# Nanobody design against an Escherichia coli Mu transposase C-terminal domain-containing protein

Target: MANLTGRLRTAPEELVRINLLPHESATVSELGIRLFGCFYTCQEAIREGWFHRGQGRRPTGVTVAYDPRSADHIYLRPSNSLKDYWVCDLADRSRRFRGMTFWDVWLLSREERRSDTNA

Starting nanobody binder (both chains are numbered sequentially): DVQLVESGGGLVQPGGSLRLSCAASESIFSGGAMAWYRQGPGEQRELVAVIFHGPYTNYADSVKGRFTISRDNAKNMVYLLMSNLRPEDTAVYYCNRINARPWGQGTQVTVSS

Backbone model:
């Protein structure tokens, strides 16, 4: 009983927040869902087989909502419905960006490319 | 053919102001976060300011409080209003969508007494 009440109480507020966030087109590959130089995964995309080799299940691009102040999550819009989203987390290959803003991600990414060319 | 055209640069005295403009193609502009970068003599290109959809902006610490980024989505334009300019702001300024290529030719800003 508490689970249903709690779910209903929190879902409308979070959904409104996500619908008001900026939206962007992200690309999908076997490495994950890519936005702003970060790679993400979510359980729903894994269940749909998006990250397997072979392209029959993978969309070419997806719409995601994101919070500019936190790279930790993006919110994938799997349909045109304003009620549907999947919470995606940073993939292991992008773990170093945890806790960062996208601004910080872009600064760190530039420093890493400079270190590689300097070696 | 992708088009990015920066303009509005020039020679200005310290403490002065300039407004840079960026005309971008619809495909570049509608893709989301737009940014200004700059590259000083012998330096790497650095991120100066970003504007997302809506009112979200971010700035390099060296320009906070002096520079303002804005966008006009109807005209596919991005602007950088630069105030209280300093000699260290001298650079070629470029606009682009975040993580995009290619670059435009940029617009030169020179702050010198």

All structures and binding effects described here are predicted by computer, and none has been measured.

## Step 1: F52T

What happens when threonine replaces the binder's F52 in CDR2? Predicted affinity decreases sharply. The phenylalanine rests against target Y66, P68 and W106, whereas the variant cannot be placed reliably. A small polar side chain probably cannot span this cluster of rings.

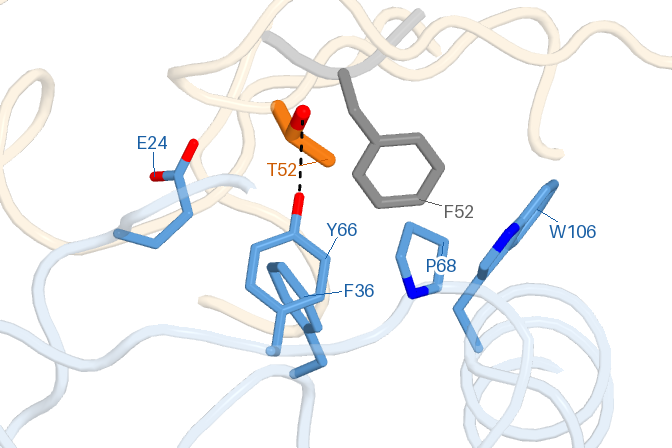
F52T near target Y66, P68 and W106, with the old side chain gray, the new one orange and target residues blue. Here and below, any dashes link polar atoms that lie close in one sampled model; the text follows the consensus of the predictions, so the two can differ.

## Step 2: V50A

How does alanine fare at binder position 50 in CDR2? It brings a predicted loss. Valine touches target W103 and W106, but alanine reaches only W103. The binder shifts and its N99 settles against target F36, which apparently does not make up for the missing nonpolar bulk.

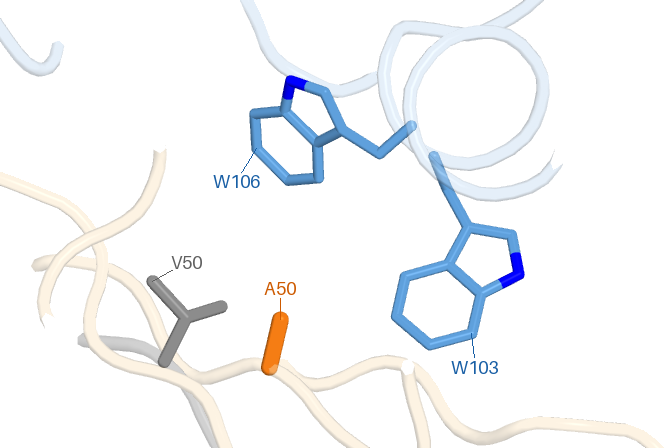
V50A beside target W103 and W106.

## Step 3: Y56I, I98P and N99G

What comes of pairing Y56I in CDR2 with I98P and N99G in CDR3? The design ranks far lower. Originally, binder Y56 lies against target P68 and R69, I98 meets target W106, and N99 grazes target F36, G37 and W106. The variant has no dependable binding arrangement, and this step cannot separate the swaps.

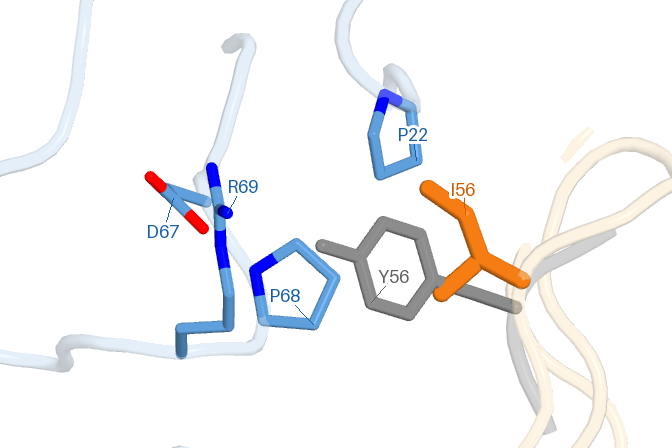
Y56I with target P22, P68 and R69.

## Step 4: G32L, F52H and N58T

What do G32L in CDR1 and F52H and N58T in CDR2 do together? They cause a large predicted loss. Binder G32 skims target E24, F52 sits in its ring cluster, and N58 touches target W103. After the swaps, the binder's position is uncertain. Histidine is smaller and more polar than phenylalanine, which may contribute, but the other swaps could matter too.

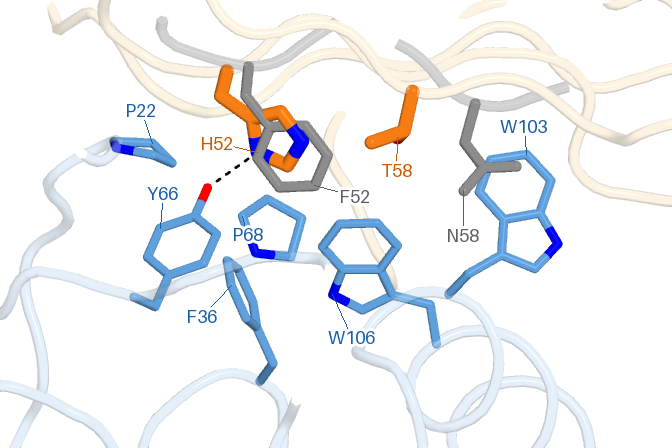
F52H and N58T with target Y66, P68, W103 and W106.

## Step 5: I98P

What does proline alone do at binder position 98 in CDR3? Predicted affinity increases, making this the best design so far. Like isoleucine, proline contacts target W106. Elsewhere, binder L47 gains target L107, F52 gains target F102 and N99 leans on target W106, while Y56 loses target R69.

Proline restricts the backbone and may hold CDR3 in a shape that seats its neighbors better. Step 3's loss therefore probably involves the other swaps made there.

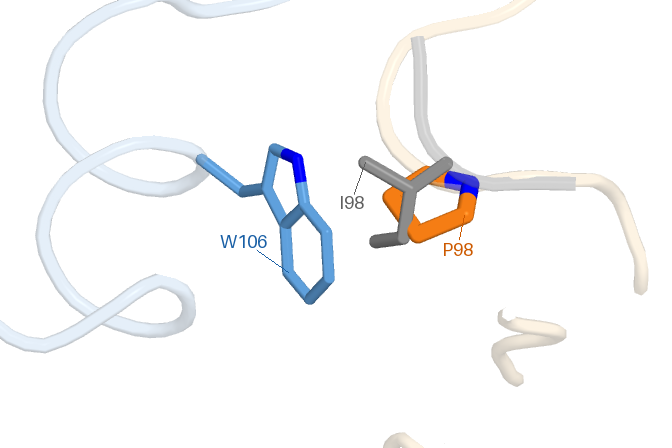
I98P beside target W106, with the old binder laid onto the new pose.

## Step 6: G31L, N99Q and P102D

With I98P carried forward, what follows from G31L in CDR1 plus N99Q and P102D in CDR3? Predicted affinity is much lower. Beforehand, binder N99 touches target W106 and hydrogen-bonds to its backbone, G31 brushes target E24 and F36, and binder P102 has no lasting contact. The variant finds no clear placement. Replacing glycine and proline can alter loop shape, but no single cause is established.

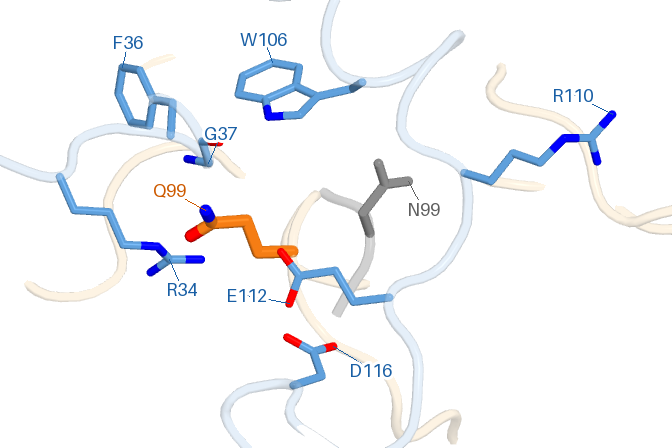
N99Q near target F36, G37 and W106, with the variant laid onto the earlier pose.

## Step 7: N99L

How does leucine compare with the binder's N99 in CDR3? Predicted affinity is about the same, and the swap is not kept. Leucine gives up the hydrogen bond to target W106 but touches both W106 and target S109, while binder A33 gains target F36. The added contact may offset the lost bond, which seems dispensable.

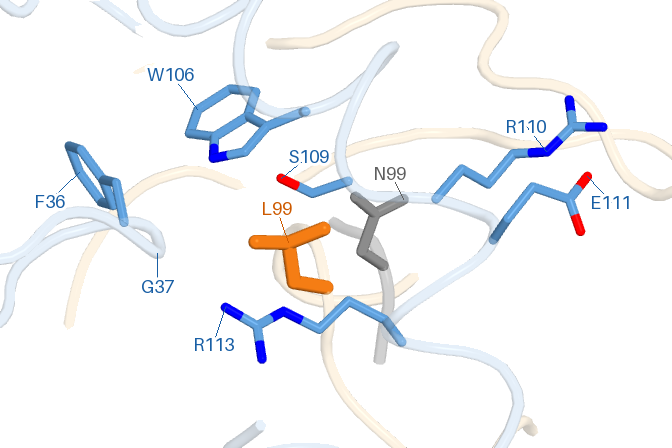
N99L with target F36, W106 and S109.

## Step 8: G31S, Y56T and Y59I

What is the effect of G31S in CDR1 with Y56T and Y59I in CDR2? The result is a steep predicted loss. Binder G31 only grazes the target, as does Y59 at target W103, but Y56 covers target P22 and P68. The variant's contacts cannot be read reliably. Losing the Y56 ring is a plausible cause, though not isolated here.

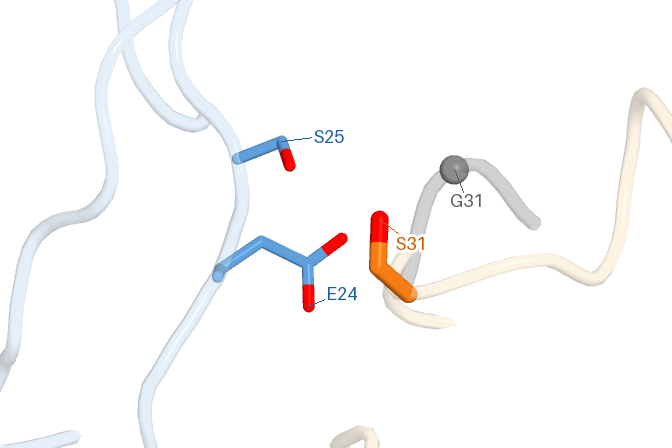
G31S near target E24 and S25, with the variant laid onto the earlier pose.

## Step 9: Y56I

What does isoleucine do at binder position 56 without accompanying swaps? The design ranks far below the best design so far. Tyrosine lies against target P22 and P68, and with isoleucine no trustworthy complex emerges. Flat aromatic faces suit proline rings, so being hydrophobic is probably not enough here. This swap could also account for step 3.

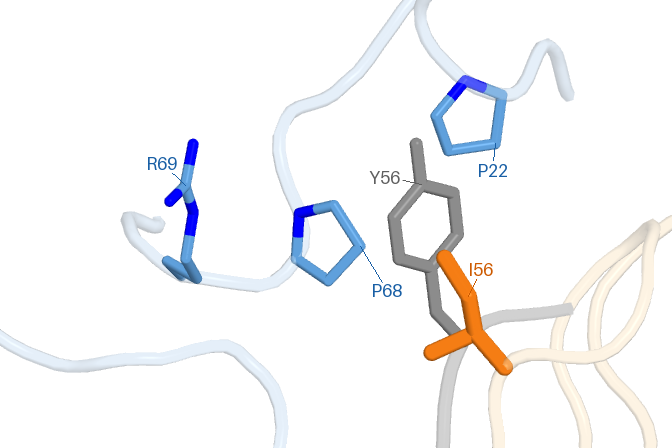
Y56I beside target P22, P68 and R69.

## Step 10: I28G

What happens when the binder's I28 in CDR1 becomes glycine? Predicted affinity is lower. Neither residue touches the target consistently, yet binder F52 loses target F102. Direct contacts at position 28 do not explain this, though glycine may loosen the loop and disturb nearby side chains.

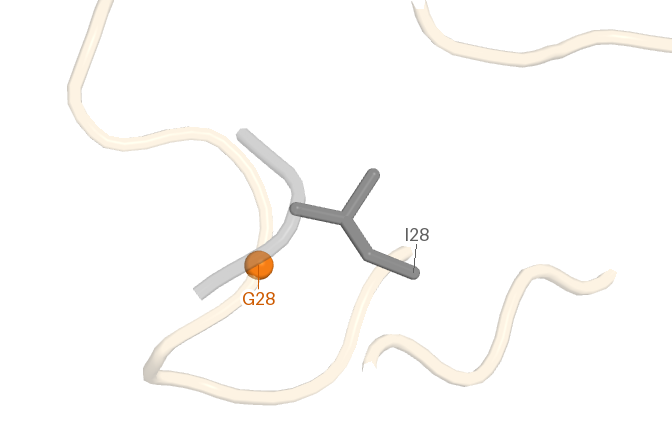
I28G, with the old binder laid onto the new pose and no target residue close enough to draw.

## Step 11: G32A, F52S and Y59T

How does the binder respond to G32A in CDR1 with F52S and Y59T in CDR2? Predicted affinity decreases greatly, and the binding geometry becomes unclear. Binder G32 and Y59 make only glancing contacts, whereas F52 by now touches target F36, Y66, P68, F102 and W106. Serine is the likeliest cause, given step 1, although the swaps are not separated.

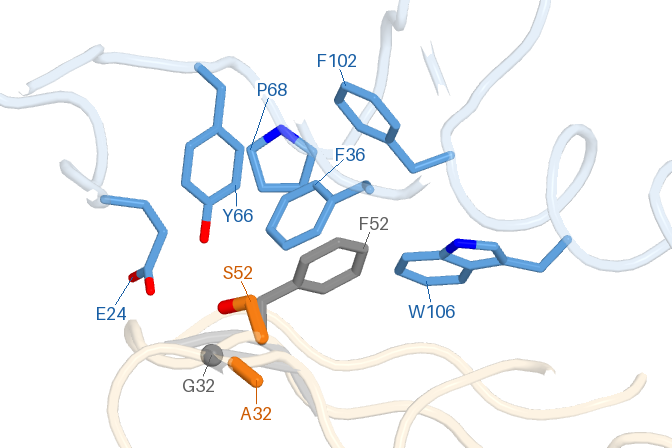
F52S and G32A near target E24, Y66, F102 and W106, with the variant laid onto the earlier pose.

## Step 12: I28F, Y56A and P98V

What results from I28F, Y56A and P98V, one in each CDR? This combination ranks much lower and has no credible placement. It removes the binder's tyrosine from target P22 and P68 and its proline from target W106, while enlarging a residue with no regular contact. Earlier steps make the first two changes suspect, without showing each one's share.

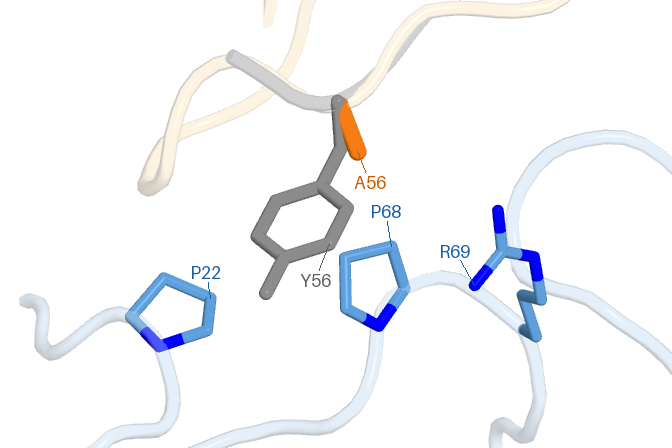
Y56A near target P22, P68 and R69, with the variant laid onto the earlier pose.

## Step 13: F52Y, Y56W and N58F

What do the larger aromatic side chains of F52Y, Y56W and N58F do in CDR2? They produce a large predicted loss. The original residues contact the target's aromatic cluster, its P22 and P68, and its W103, respectively, while the variant's position is unresolved. Enlarging all three may crowd the interface, though any one swap could be responsible.

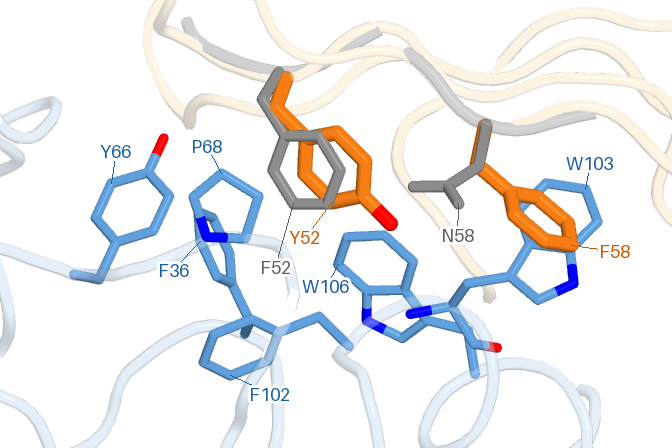
F52Y and N58F near target Y66, W103 and W106, with the variant laid onto the earlier pose.

## Step 14: H53G, P55S and N99Q

What happens with H53G and P55S in CDR2 alongside N99Q in CDR3? There is a predicted gain, and all three join I98P in the best design so far. Binder position 53 still skims target P22 and Y66, and position 55 still has no persistent contact. Q99 drops the hydrogen bond to target W106 but rests against both W106 and target F36.

Binder A33 gains a backbone hydrogen bond to target E24 and contact with F36, and Y56 regains target R69. A more flexible CDR2 turn and glutamine's longer reach may both help, but neither can be credited alone. N99Q is evidently tolerated here, unlike in step 6's combination.

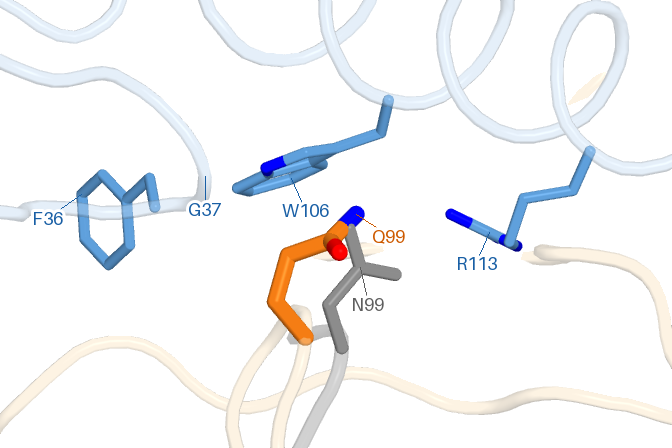
N99Q with target F36, G37 and W106, with the old binder laid onto the new pose.

## Step 15: N58M

How does methionine perform at binder position 58 in CDR2? Predicted affinity is essentially unchanged, so asparagine stays. Methionine keeps the contact with target W103 and extends to target P68, R69 and T101. Binder Q44 also hydrogen-bonds to target R114, and binder A60 meets W103. The contacts do not explain why these additions bring no clear benefit.

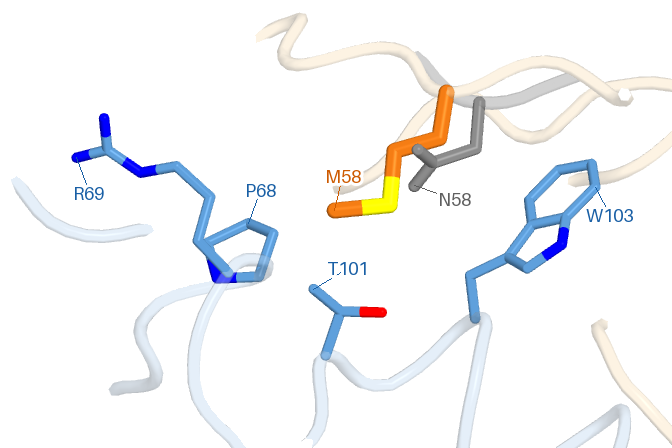
N58M with target P68, R69, T101 and W103.

## Step 16: F52V, G54P and P98E

What follows from F52V and G54P in CDR2 with P98E in CDR3? Predicted affinity is far lower, with no well-defined complex. Valine removes the binder's central ring, proline constrains a turn that brushes target P22, and glutamate puts a charge where P98 meets target F36 and W106. Any of these could contribute.

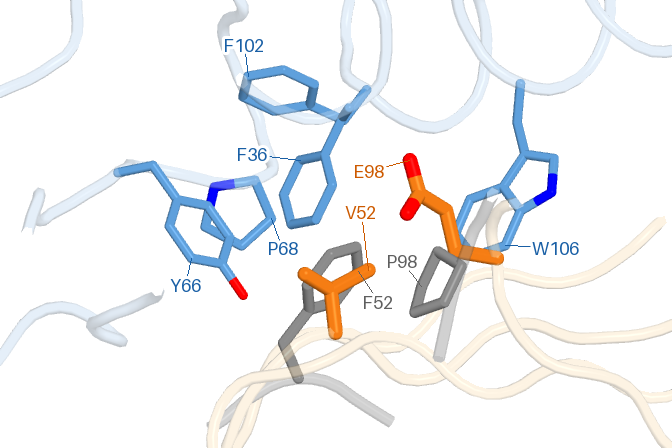
F52V and P98E with target F36, Y66, F102 and W106.

## Step 17: F52P

How does proline fare at binder position 52? It ranks far lower, and the binder has no reliable position. Proline's compact ring probably cannot reach across target F36, Y66, P68, F102 and W106 as phenylalanine does, and it may also distort CDR2.

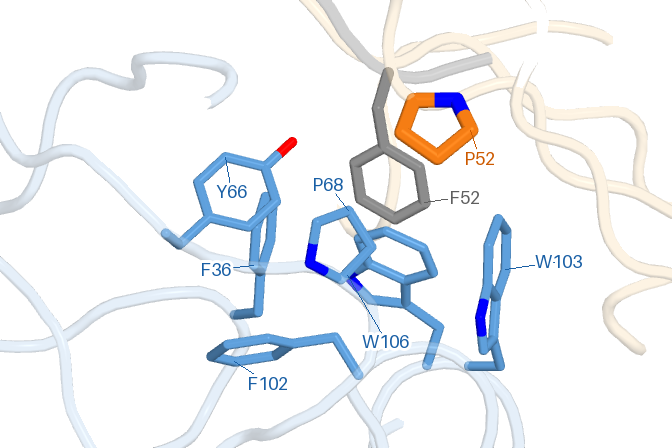
F52P with target F36, Y66, P68, F102 and W106.

## The overall best design

The design from step 14, carrying H53G, P55S, I98P and N99Q, ranks far higher than the start and has a confidently predicted interface.

Its sequence: DVQLVESGGGLVQPGGSLRLSCAASESIFSGGAMAWYRQGPGEQRELVAVIFGGSYTNYADSVKGRFTISRDNAKNMVYLLMSNLRPEDTAVYYCNRPQARPWGQGTQVTVSS

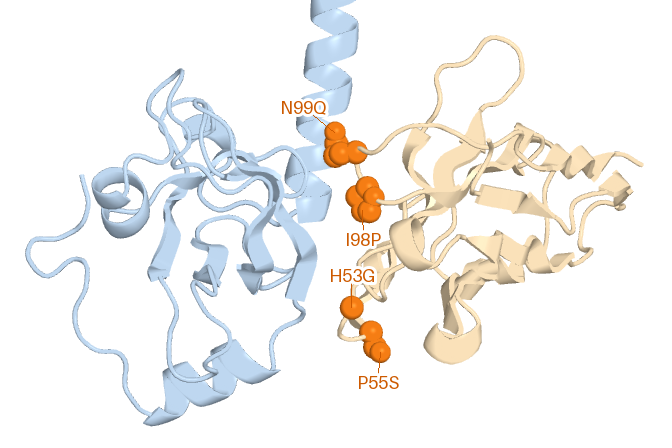
The whole final complex, with the target pale blue, the binder pale orange and side chains that differ from the start as orange spheres.

## What this target wants from a binder

The predictions favor close, largely nonpolar contact with target F36, Y66, P68, F102, W103 and W106. Binder F52 is central, and Y56 supplies an aromatic face against target P68 and R69. Binder L47 and V50 cover the target's tryptophans, with valine preferred over alanine at 50.

In CDR3, the predictions favor proline over isoleucine at 98, and Q99 is favored together with G53 and S55. Binder positions 58 and 99 allow some variety, accepting methionine and leucine without a predicted gain. At the edges, the backbones of binder A33 and R45 hydrogen-bond to target E24 and R110, and binder Q44 touches target R114.

The predictions argue against replacing binder F52 or Y56, since every such variant ranks far lower, although only F52T, F52P and Y56I are tested alone. They also disfavor trimming V50 or turning I28 into glycine, even though I28 makes no lasting contact with the target.